# Editing a minibinder against an Omp19 domain protein

The target is the alkaline proteinase inhibitor/outer membrane lipoprotein Omp19 domain-containing protein from an unclassified Devosia.

Target sequence: MRALLLALAITTTFSGATTAQNGAANFVGSWQANGGGAGTCTIELGNSNGLFGLTASSRLCLGRLGFLNGWKVETNGVSLLGLNGEVIGSFAVNGGELHGHMDDGTAISLAPASGQNLVSTRSGDCIHNPDHGYCADPGEVALPTTFPITAKALHPLAIRQRPTAQSTSLGTIPDGQCFIIEGCTDTSEGAKCHIPEGTGIPSGWVSKHFTQDGTWFVGFQNFC

Starting binder sequence: NDDDDDEFRRRLRRPFRRKRRQLIADYRELEDADDDDSEEGRELRREILRQIDDLLRMYRRVFN

This is the structural model for those sequences.
């Protein structure tokens, strides 16, 4: 038991002290939990680092959900963590809610109660992160306030000759690759940012914000 | 090292103590709200007591 707990704490420490998990702000807040003979209760998903992930709590929840202590973002939803950092439930986004089950097989749905951004399903209601498909964190959406900075692509990014999507492509930055930007300008097609000469990547314009099929996306985060 | 292990164990105990305090407070709140001593109220309080017992068992497995 002690070795397992130390291993879990080491894992949490390895995850880094600055773990604002990508997309976490979309899930922060109160959720109405329903299902599985567990009764009806409210859980809180926090945005503060705890021992095993982000903080979470529950009150008057039956079964395994009564021991909720933490949570983390997953590719298509969230995992709920118990008092020892163990995964006690796994949930996927479905129709503005989270649906899943606890580790004992109990089916649970989580409906937004306050603070969540999952309620919006309409194109244009938010700027989306293209990696996970949910609304981007405010820090991902915001333009850098100083330059130069090293950014990280969240999607394959075309480098354009002019700050417009219709201009000649000079190359592509792979998803996840870091690159330097020296300034940004607002356009009717979203903000566009310039890569300086001499960095080993073609100098040109990349989209901080872009649309695809009527949905707005963020192209990169402001740090690498 | 022993100092880091002691700090980690103190941090790990904190969620357990917080949950225990919350469960005890929940029990008292439900007891105060159930003037009629209803079957529903009794059943919910029994569930809280079971969760306190489960919490104690988890604590002993982790720390003893």
């Amino acid at each position: 038991m002690r070795a397992l707990l130390l291993a879990l704490a080491i894992t949490t420490t390895f995850s880094g002290a600055t773990t604002a998990q990508n997309g976490a702000a979309n899930f922060v807040g109160s959720w109405q939990a329903n299902g599985g003979g567990a009764g009806t209760c409210t859980i809180e998903l926090g945005n503060s680092n705890g021992l095993f992930g982000l903080t979470a709590s529950s009150r008057l929840c039956l079964g395994r959900l009564g021991f909720l202590n933490g949570w983390k973002v997953e590719t298509n939803g969230v995992s709920l963590l118990g008092l020892n950092g163990e995964v006690i439930g796994s949930f996927a986004v479905n129709g503005g809610e989270l649906h899943g089950h606890m580790d004992d097989g109990t089916a649970i749905s989580l409906a937004p109660a306050s603070g969540q951004n999952l309620v919006s399903t309409r194109s244009g209601d938010c700027i989306h992160n293209p990696d996970h498909g949910y609304c981007a964190d405010p820090g991902e959406v915001a333009l850098p306030t100083t330059f130069p900075i090293t950014a990280k692509a969240l999607h394959p990014l075309a480098i354009r000759q002019r700050p417009t999507a219709q201009s000649t492509s000079l190359g592509t930055i792979p998803d996840g690759q870091c690159f330097i930007i020296e300034g940004c300008t607002d356009t009717s097609e979203g903000a566009k940012c310039h890569i300086p000469e001499g960095t080993g990547i073609p100098s040109g314009w990349v989209s901080k914000h872009f649309t695809q099929d009527g949905t707005w996306f963020v192209g990169f985060q402001n740090f690498c | 090292n022993d100092d880091d292990d002691d700090e980690f164990r103190r941090r790990l105990r904190r969620p357990f103590r917080r949950k225990r305090r919350q469960l005890i407070a929940d029990y008292r709140e439900l007891e105060d709200a159930d003037d009629d001593d209803s079957e529903e109220g009794r059943e919910l309080r029994r569930e809280i007591l079971r969760q306190i017992d489960d919490l104690l068992r988890m604590y002993r497995r982790v720390f003893n």

All structures and binding outcomes here are computed predictions, not laboratory measurements.

## Design 1: Q22M

Is binding predicted to be stronger or weaker after the binder edit Q22M?

Prediction: Weaker. In the binder's first helix, Q22 rests against target R59, whereas methionine lies against target S57. Binder K19 gains a hydrogen bond to target S58, but this apparently does not make up for replacing the polar glutamine. The starting binder remains the parent sequence, the best so far and the basis for further edits.

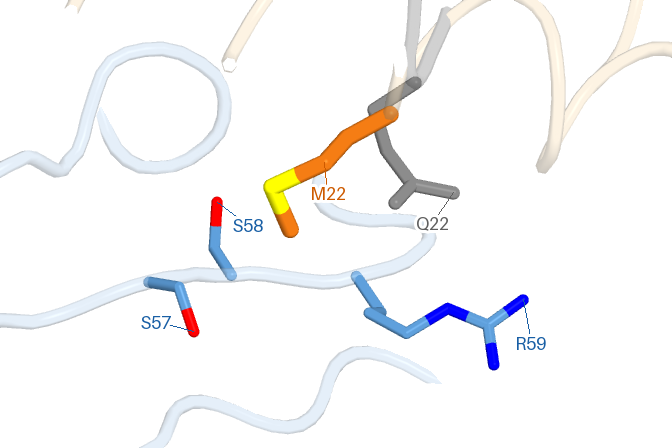
Q22M is shown with the old side chain in gray, the new one in orange, and target S57, S58 and R59 in blue. The close-ups each come from a single predicted structure, whose polar contacts are dashed; only those that persist from model to model count as bonds in the text.

## Design 2: Q51L and V62I

After Q51L and V62I, is the binder expected to attach better than before?

Prediction: No, it attaches far less well, and both edits are dropped. In the second helix, Q51 hydrogen-bonds to the backbone of target C61 and touches target F67, while V62 only grazes target N84. The variant cannot be placed reliably on the target. Leucine's inability to form that hydrogen bond is a plausible cause, though the edits are not separated.

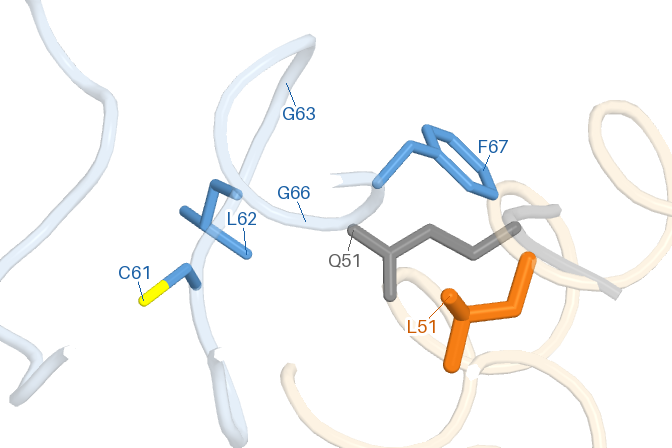
Q51L is overlaid on the parent's pose, near target C61, L62 and F67.

## Design 3: Q22N and V62R

What is the verdict on Q22N with V62R?

Prediction: Detrimental, so the parent sequence stands. The shorter N22 hardly reaches target R59, while R62 forms a hydrogen bond to target N84, which valine only brushed. The binder also shifts, and its D54 leaves target F67. The new bond may come at the expense of fit elsewhere.

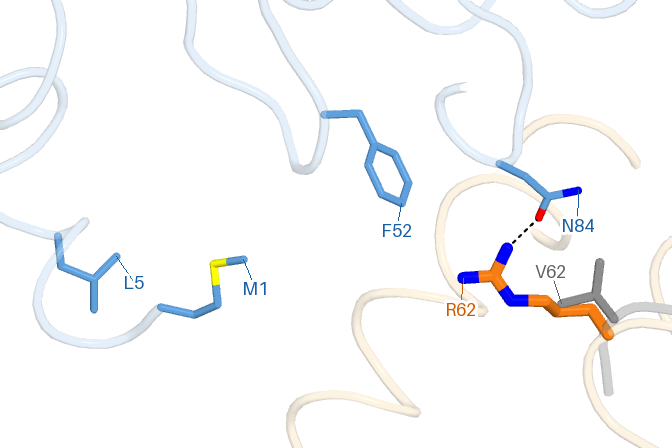
V62R is shown with target M1, L5, F52 and N84.

## Design 4: L30F and L55M

Can L30F with L55M be regarded as beneficial for engaging the target?

Prediction: No, the pair is highly detrimental and is not kept. In the parent sequence, L30 in the first helix meets target L60, and L55 in the second meets target F67. Both replacements are hydrophobic, yet no dependable binding arrangement emerges. Side-chain shape probably matters at one or both positions.

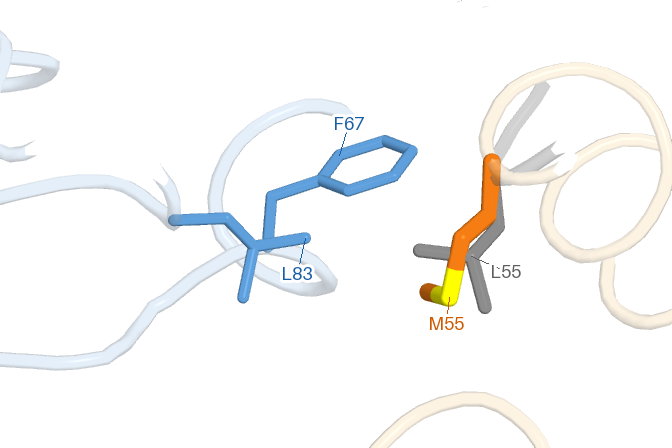
L55M is shown with target F67 and L83.

## Design 5: R60E

Should R60E go into an affinity-maturation round?

Prediction: Optional; binding seems unaffected. Neither arginine nor glutamate at this second-helix position makes lasting contact with the target, which may be why reversing the charge is tolerated. New hydrogen bonds from binder K19 to target S58 and from binder D26 to the backbone of target L60 bring no clear benefit. The parent sequence keeps R60.

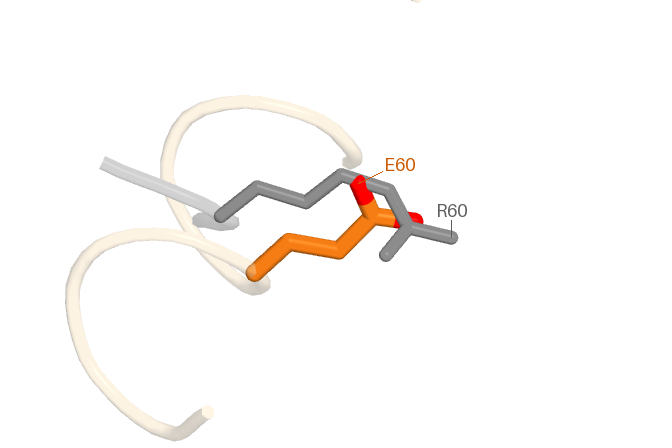
R60E is shown with no target residue close enough to draw.

## Design 6: R11N

Would R11N hurt how this binder sticks to the target?

Prediction: Yes, it is expected to hurt, so R11 stays. This first-helix arginine lies against target L51, which asparagine scarcely reaches. The hydrocarbon stretch of arginine probably offers leucine a surface that a short polar side chain cannot. Binder K19 again gains its hydrogen bond to target S58, without offsetting the loss.

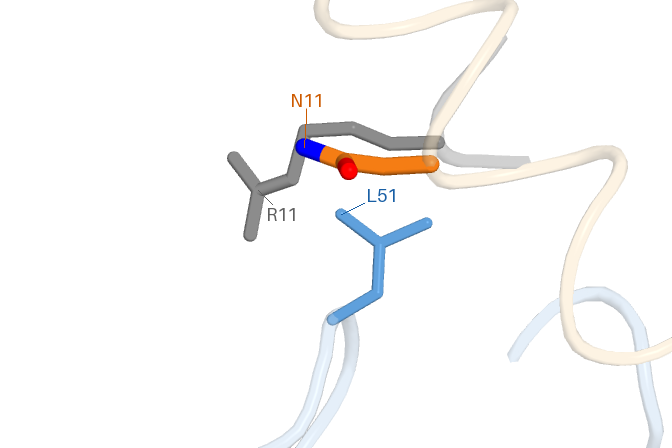
R11N is shown beside target L51.

## Design 7: K19Y and E47D

Which word fits the binding of the K19Y and E47D variant: stronger or weaker?

Prediction: Weaker, by a wide margin, and neither edit is kept. K19 in the first helix hydrogen-bonds to the backbone of target S58 and G66, and E47 in the second leans on target L62. The variant has no trustworthy placement. A rigid tyrosine is unlikely to reproduce lysine's backbone bonds, but shortening E47 could also contribute.

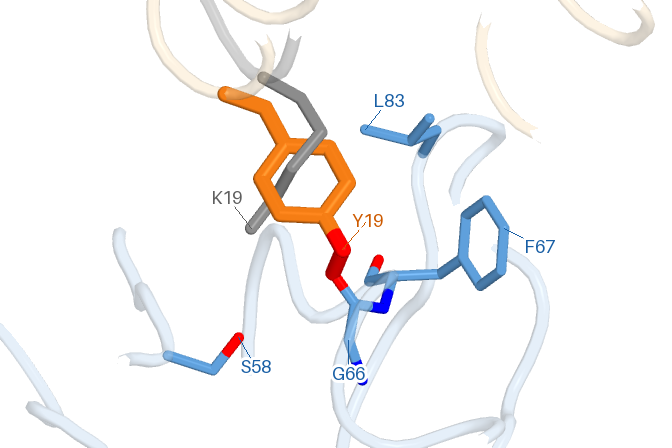
K19Y is shown with target S58, G66, F67 and L83.

## Design 8: L23F and L44R

Does the binder attach better after L23F and L44R?

Prediction: Yes, far better, and this design becomes the parent sequence. Neither leucine had a consistent target contact. Now F23 in the first helix settles against target G66 and F67, while R44 in the second just brushes target L62. Binder K19 adds a hydrogen bond to target S58 and packing against target G66 and F67. Meanwhile, target R59 loses its contact with binder Q22 and its salt bridge with binder D26. An aromatic ring suits a surface of glycine and phenylalanine, so F23 looks the likelier contributor, although this design alone cannot establish that.

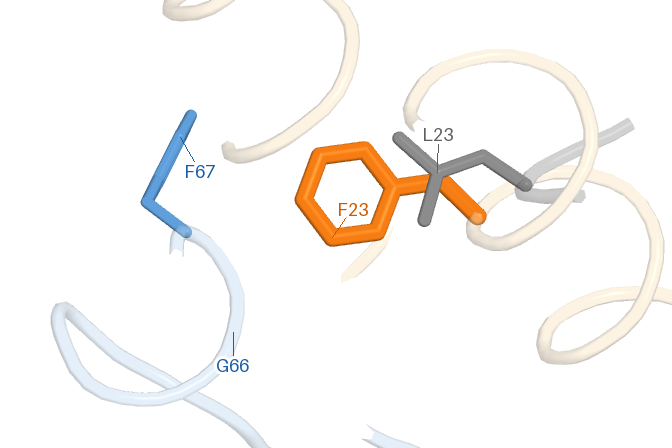
L23F is shown with target G66 and F67.

## Design 9: F23D and I48A

How should F23D with I48A be judged?

Prediction: Severely detrimental, leaving the parent sequence unchanged. The edits remove the ring that covers target G66 and F67 and trim the second-helix isoleucine that meets target L62. No convincing complex results. A charge facing a nonpolar patch and the loss of hydrophobic bulk could each be responsible.

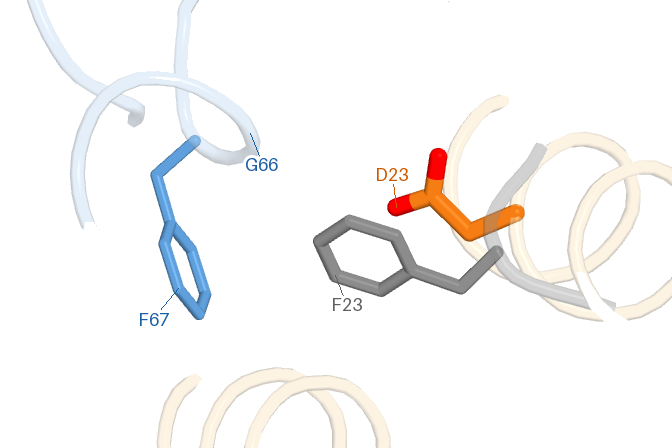
F23D is overlaid on the parent's pose, beside target G66 and F67.

## Design 10: E29R

Can E29R be counted as beneficial for target engagement?

Prediction: No, it is inconsequential, and E29 stays. This first-helix glutamate forms a salt bridge with target R59 and touches target L60. Arginine contacts both, despite bringing like charges together. Binder Q22 gains a hydrogen bond to target S58, and binder R44 closes in on target L62. Either the salt bridge matters little or these contacts compensate.

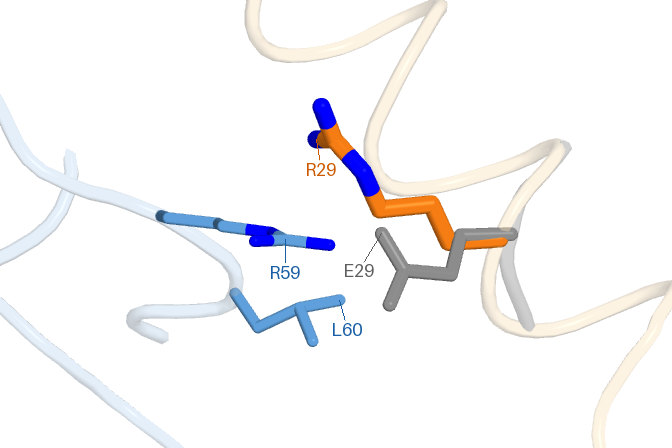
E29R is shown with target R59 and L60.

## Design 11: Q22Y and E29F

Do Q22Y and E29F belong in an affinity-maturation round?

Prediction: No; together they seem to undermine binding badly and are discarded. In the parent sequence, Q22 only skims target S58 and R59, while E29 pairs with that arginine and touches target L60. With aromatic rings at both positions, the binder's placement becomes uncertain. This partly polar edge may not accommodate them, but there are no reliable new contacts to show why.

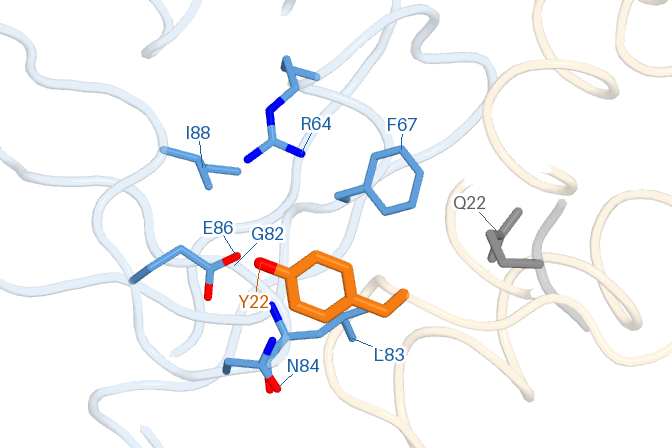
Q22Y is overlaid on the parent's pose, with target residues including R64, F67, L83 and N84.

## Design 12: D26F

Would D26F harm the binder's hold on the target?

Prediction: Yes, it is expected to do harm, so D26 is retained. This first-helix aspartate touches target L60 and hydrogen-bonds to its backbone. Phenylalanine reaches target L60 and L62 but cannot make that bond. Binder E29 and L30 also lose target L60, and binder K19 loses its packing against target G66. The ring appears to gain contact at its neighbors' expense.

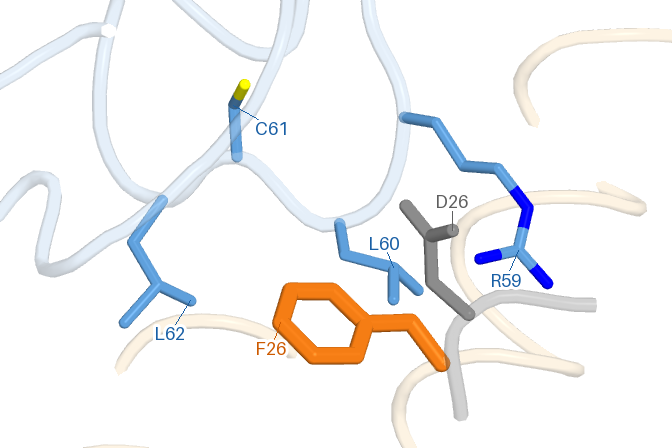
D26F is shown with target R59, L60, C61 and L62.

## Design 13: F16V and F23M

Stronger or weaker: which describes binding after F16V and F23M?

Prediction: Much weaker, so both phenylalanines stay. In the first helix, V16 hardly reaches target L83, where F16 rested, and M23 keeps target F67 but not G66. Binder F8, L12 and Q51 lose their packing against target L51, F52 and F67, respectively. Binder Q22 and D26 regain target R59, and binder Y59 meets target L83, but these contacts seem a poor exchange for the lost nonpolar packing. Neither edit can be blamed alone.

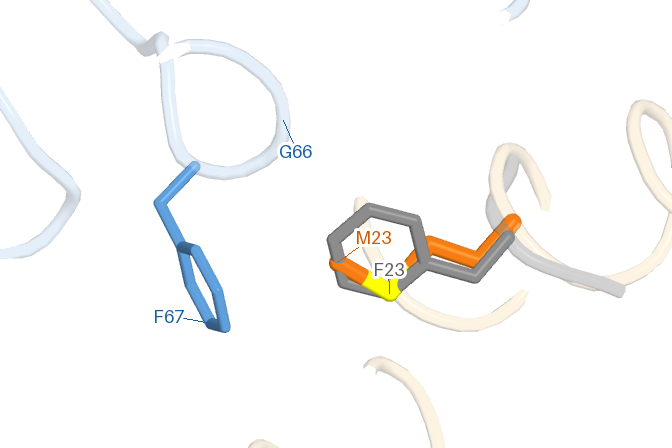
F23M is shown with target G66 and F67.

## Design 14: F16I and Q22M

With F16I and Q22M, does the binder attach better than the parent sequence?

Prediction: No, it attaches less well, and the pair is set aside. I16 makes only glancing contact with target L83, while M22 lies more fully against target R59 than glutamine did. Binder D26 regains its salt bridge to that arginine, but binder F8, K19 and M58 lose packing against target L51, G66 and F67, respectively. A smaller, branched residue may be too short at position 16, though Q22M was also unfavorable by itself in the starting binder.

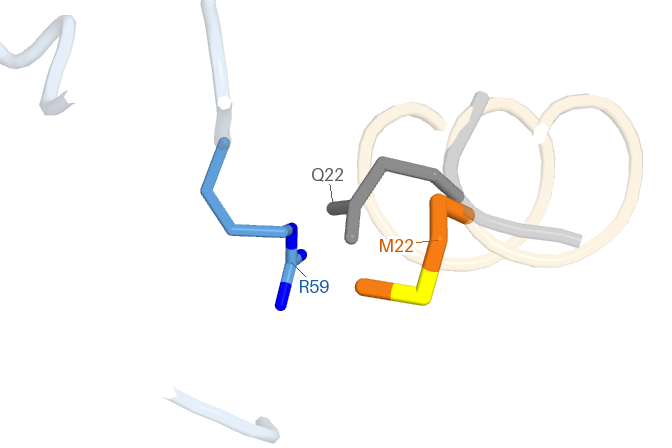
Q22M is shown beside target R59, with the parent overlaid on the new pose.

## Design 15: F23W

What is the verdict on F23W?

Prediction: Strongly detrimental, so F23 remains. Tryptophan still covers target G66 and F67, but binder Q51 loses its hydrogen bond to the backbone of target C61, and binder Q51 and L55 both come away from target F67. Renewed contacts from binder Q22 and D26 to target R59 do not rescue it. The larger ring probably keeps the second helix from seating properly.

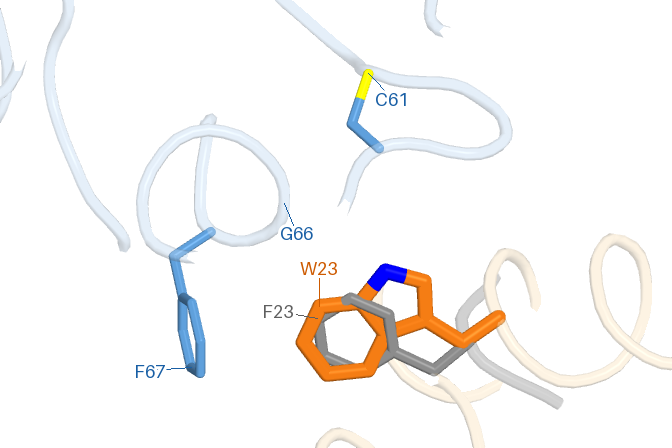
F23W is shown with target C61, G66 and F67.

## Design 16: I48V

Is I48V beneficial for engaging the target?

Prediction: No, it makes little difference, and the parent sequence keeps I48. Valine, one carbon smaller, only grazes target L62, where isoleucine sat snugly. Binder R44 now rests against that leucine and may take up the slack.

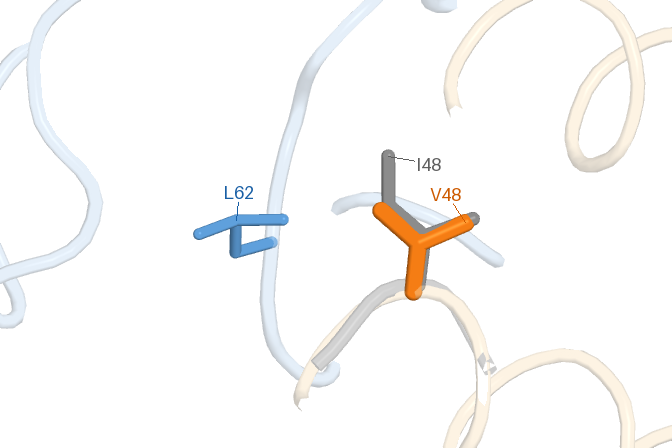
I48V is shown beside target L62.

## Design 17: P15I

Should P15I be taken into an affinity-maturation round?

Prediction: Yes; it seems to boost binding, and it joins the parent sequence. Proline in the first helix only brushes target N69 and L83. Isoleucine fits against both and also reaches target L51, plausibly filling a hydrophobic gap between the two leucines. Replacing proline may also steady the helix by restoring a backbone hydrogen-bond donor.

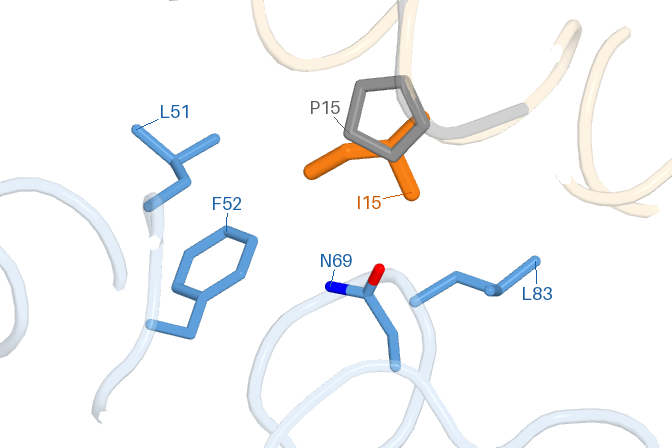
P15I is shown with target L51, F52, N69 and L83, with the previous binder overlaid on the new pose.

## Design 18: D5A and R44A

Would D5A and R44A hurt how the binder sticks?

Prediction: No, they likely have no real effect, and they are not carried forward. Position 5, early in the first helix, has no persistent target contact with either side chain. R44 lies against target L62 in the parent sequence, and alanine nearly loses that contact. This tolerance suggests that L23F supplied most of the predicted gain in design 8.

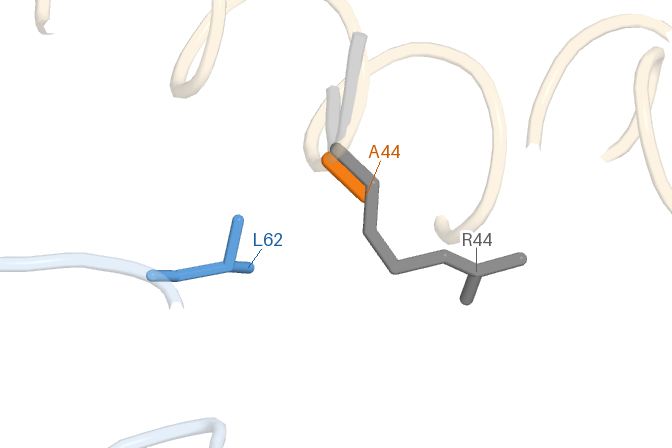
R44A is shown beside target L62.

## What this target wants from a binder

The best design overall is design 17, which carries P15I, L23F and L44R. It is predicted to bind far better than the starting binder, with a confidently modelled interface.

Final binder sequence: NDDDDDEFRRRLRRIFRRKRRQFIADYRELEDADDDDSEEGRERRREILRQIDDLLRMYRRVFN

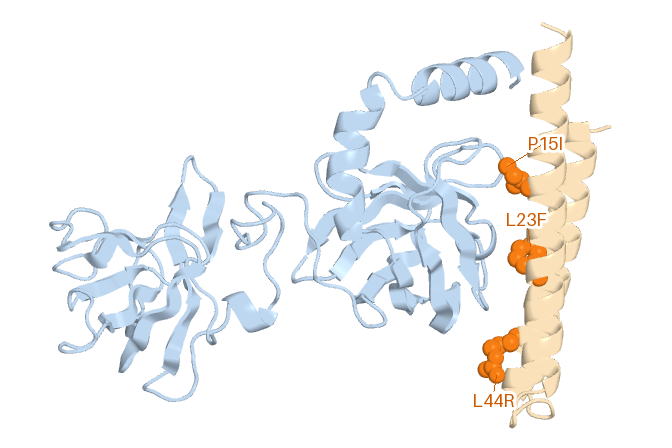
The final complex shows the target in pale blue and the binder in pale orange, with side chains that differ from the start as orange spheres.

The predictions favor a binder that covers the target's hydrophobic L51, F52, L60, L62, F67 and L83 with closely fitting side chains. The best-supported choices are phenylalanine at binder position 23, against target G66 and F67, and isoleucine at position 15, among target L51, N69 and L83. Around them, binder F8, L12 and the long R11 cover target L51, binder F16 meets target L83, binder L30 meets target L60, and binder L55 and M58 flank target F67.

They also favor keeping polar side chains that bond to the target's backbone: binder K19 to target G66 and L68, binder D26 to target L60, and binder Q51 to target C61 and G63. Of these, only D26 is edited alone. Glutamine is preferred at binder position 22, although its light contacts do not explain why. Binder positions 5, 44 and 60 appear tolerant, and E29R and I48V are each about neutral.

The predictions argue against tryptophan at binder position 23, phenylalanine at 26, asparagine at 11 and methionine at 22. With less certainty, because the edits come in pairs, they also discourage shrinking F16, putting aspartate or methionine at 23, replacing K19 or Q51, reshaping L30 and L55 together, and placing aromatic rings at both 22 and 29.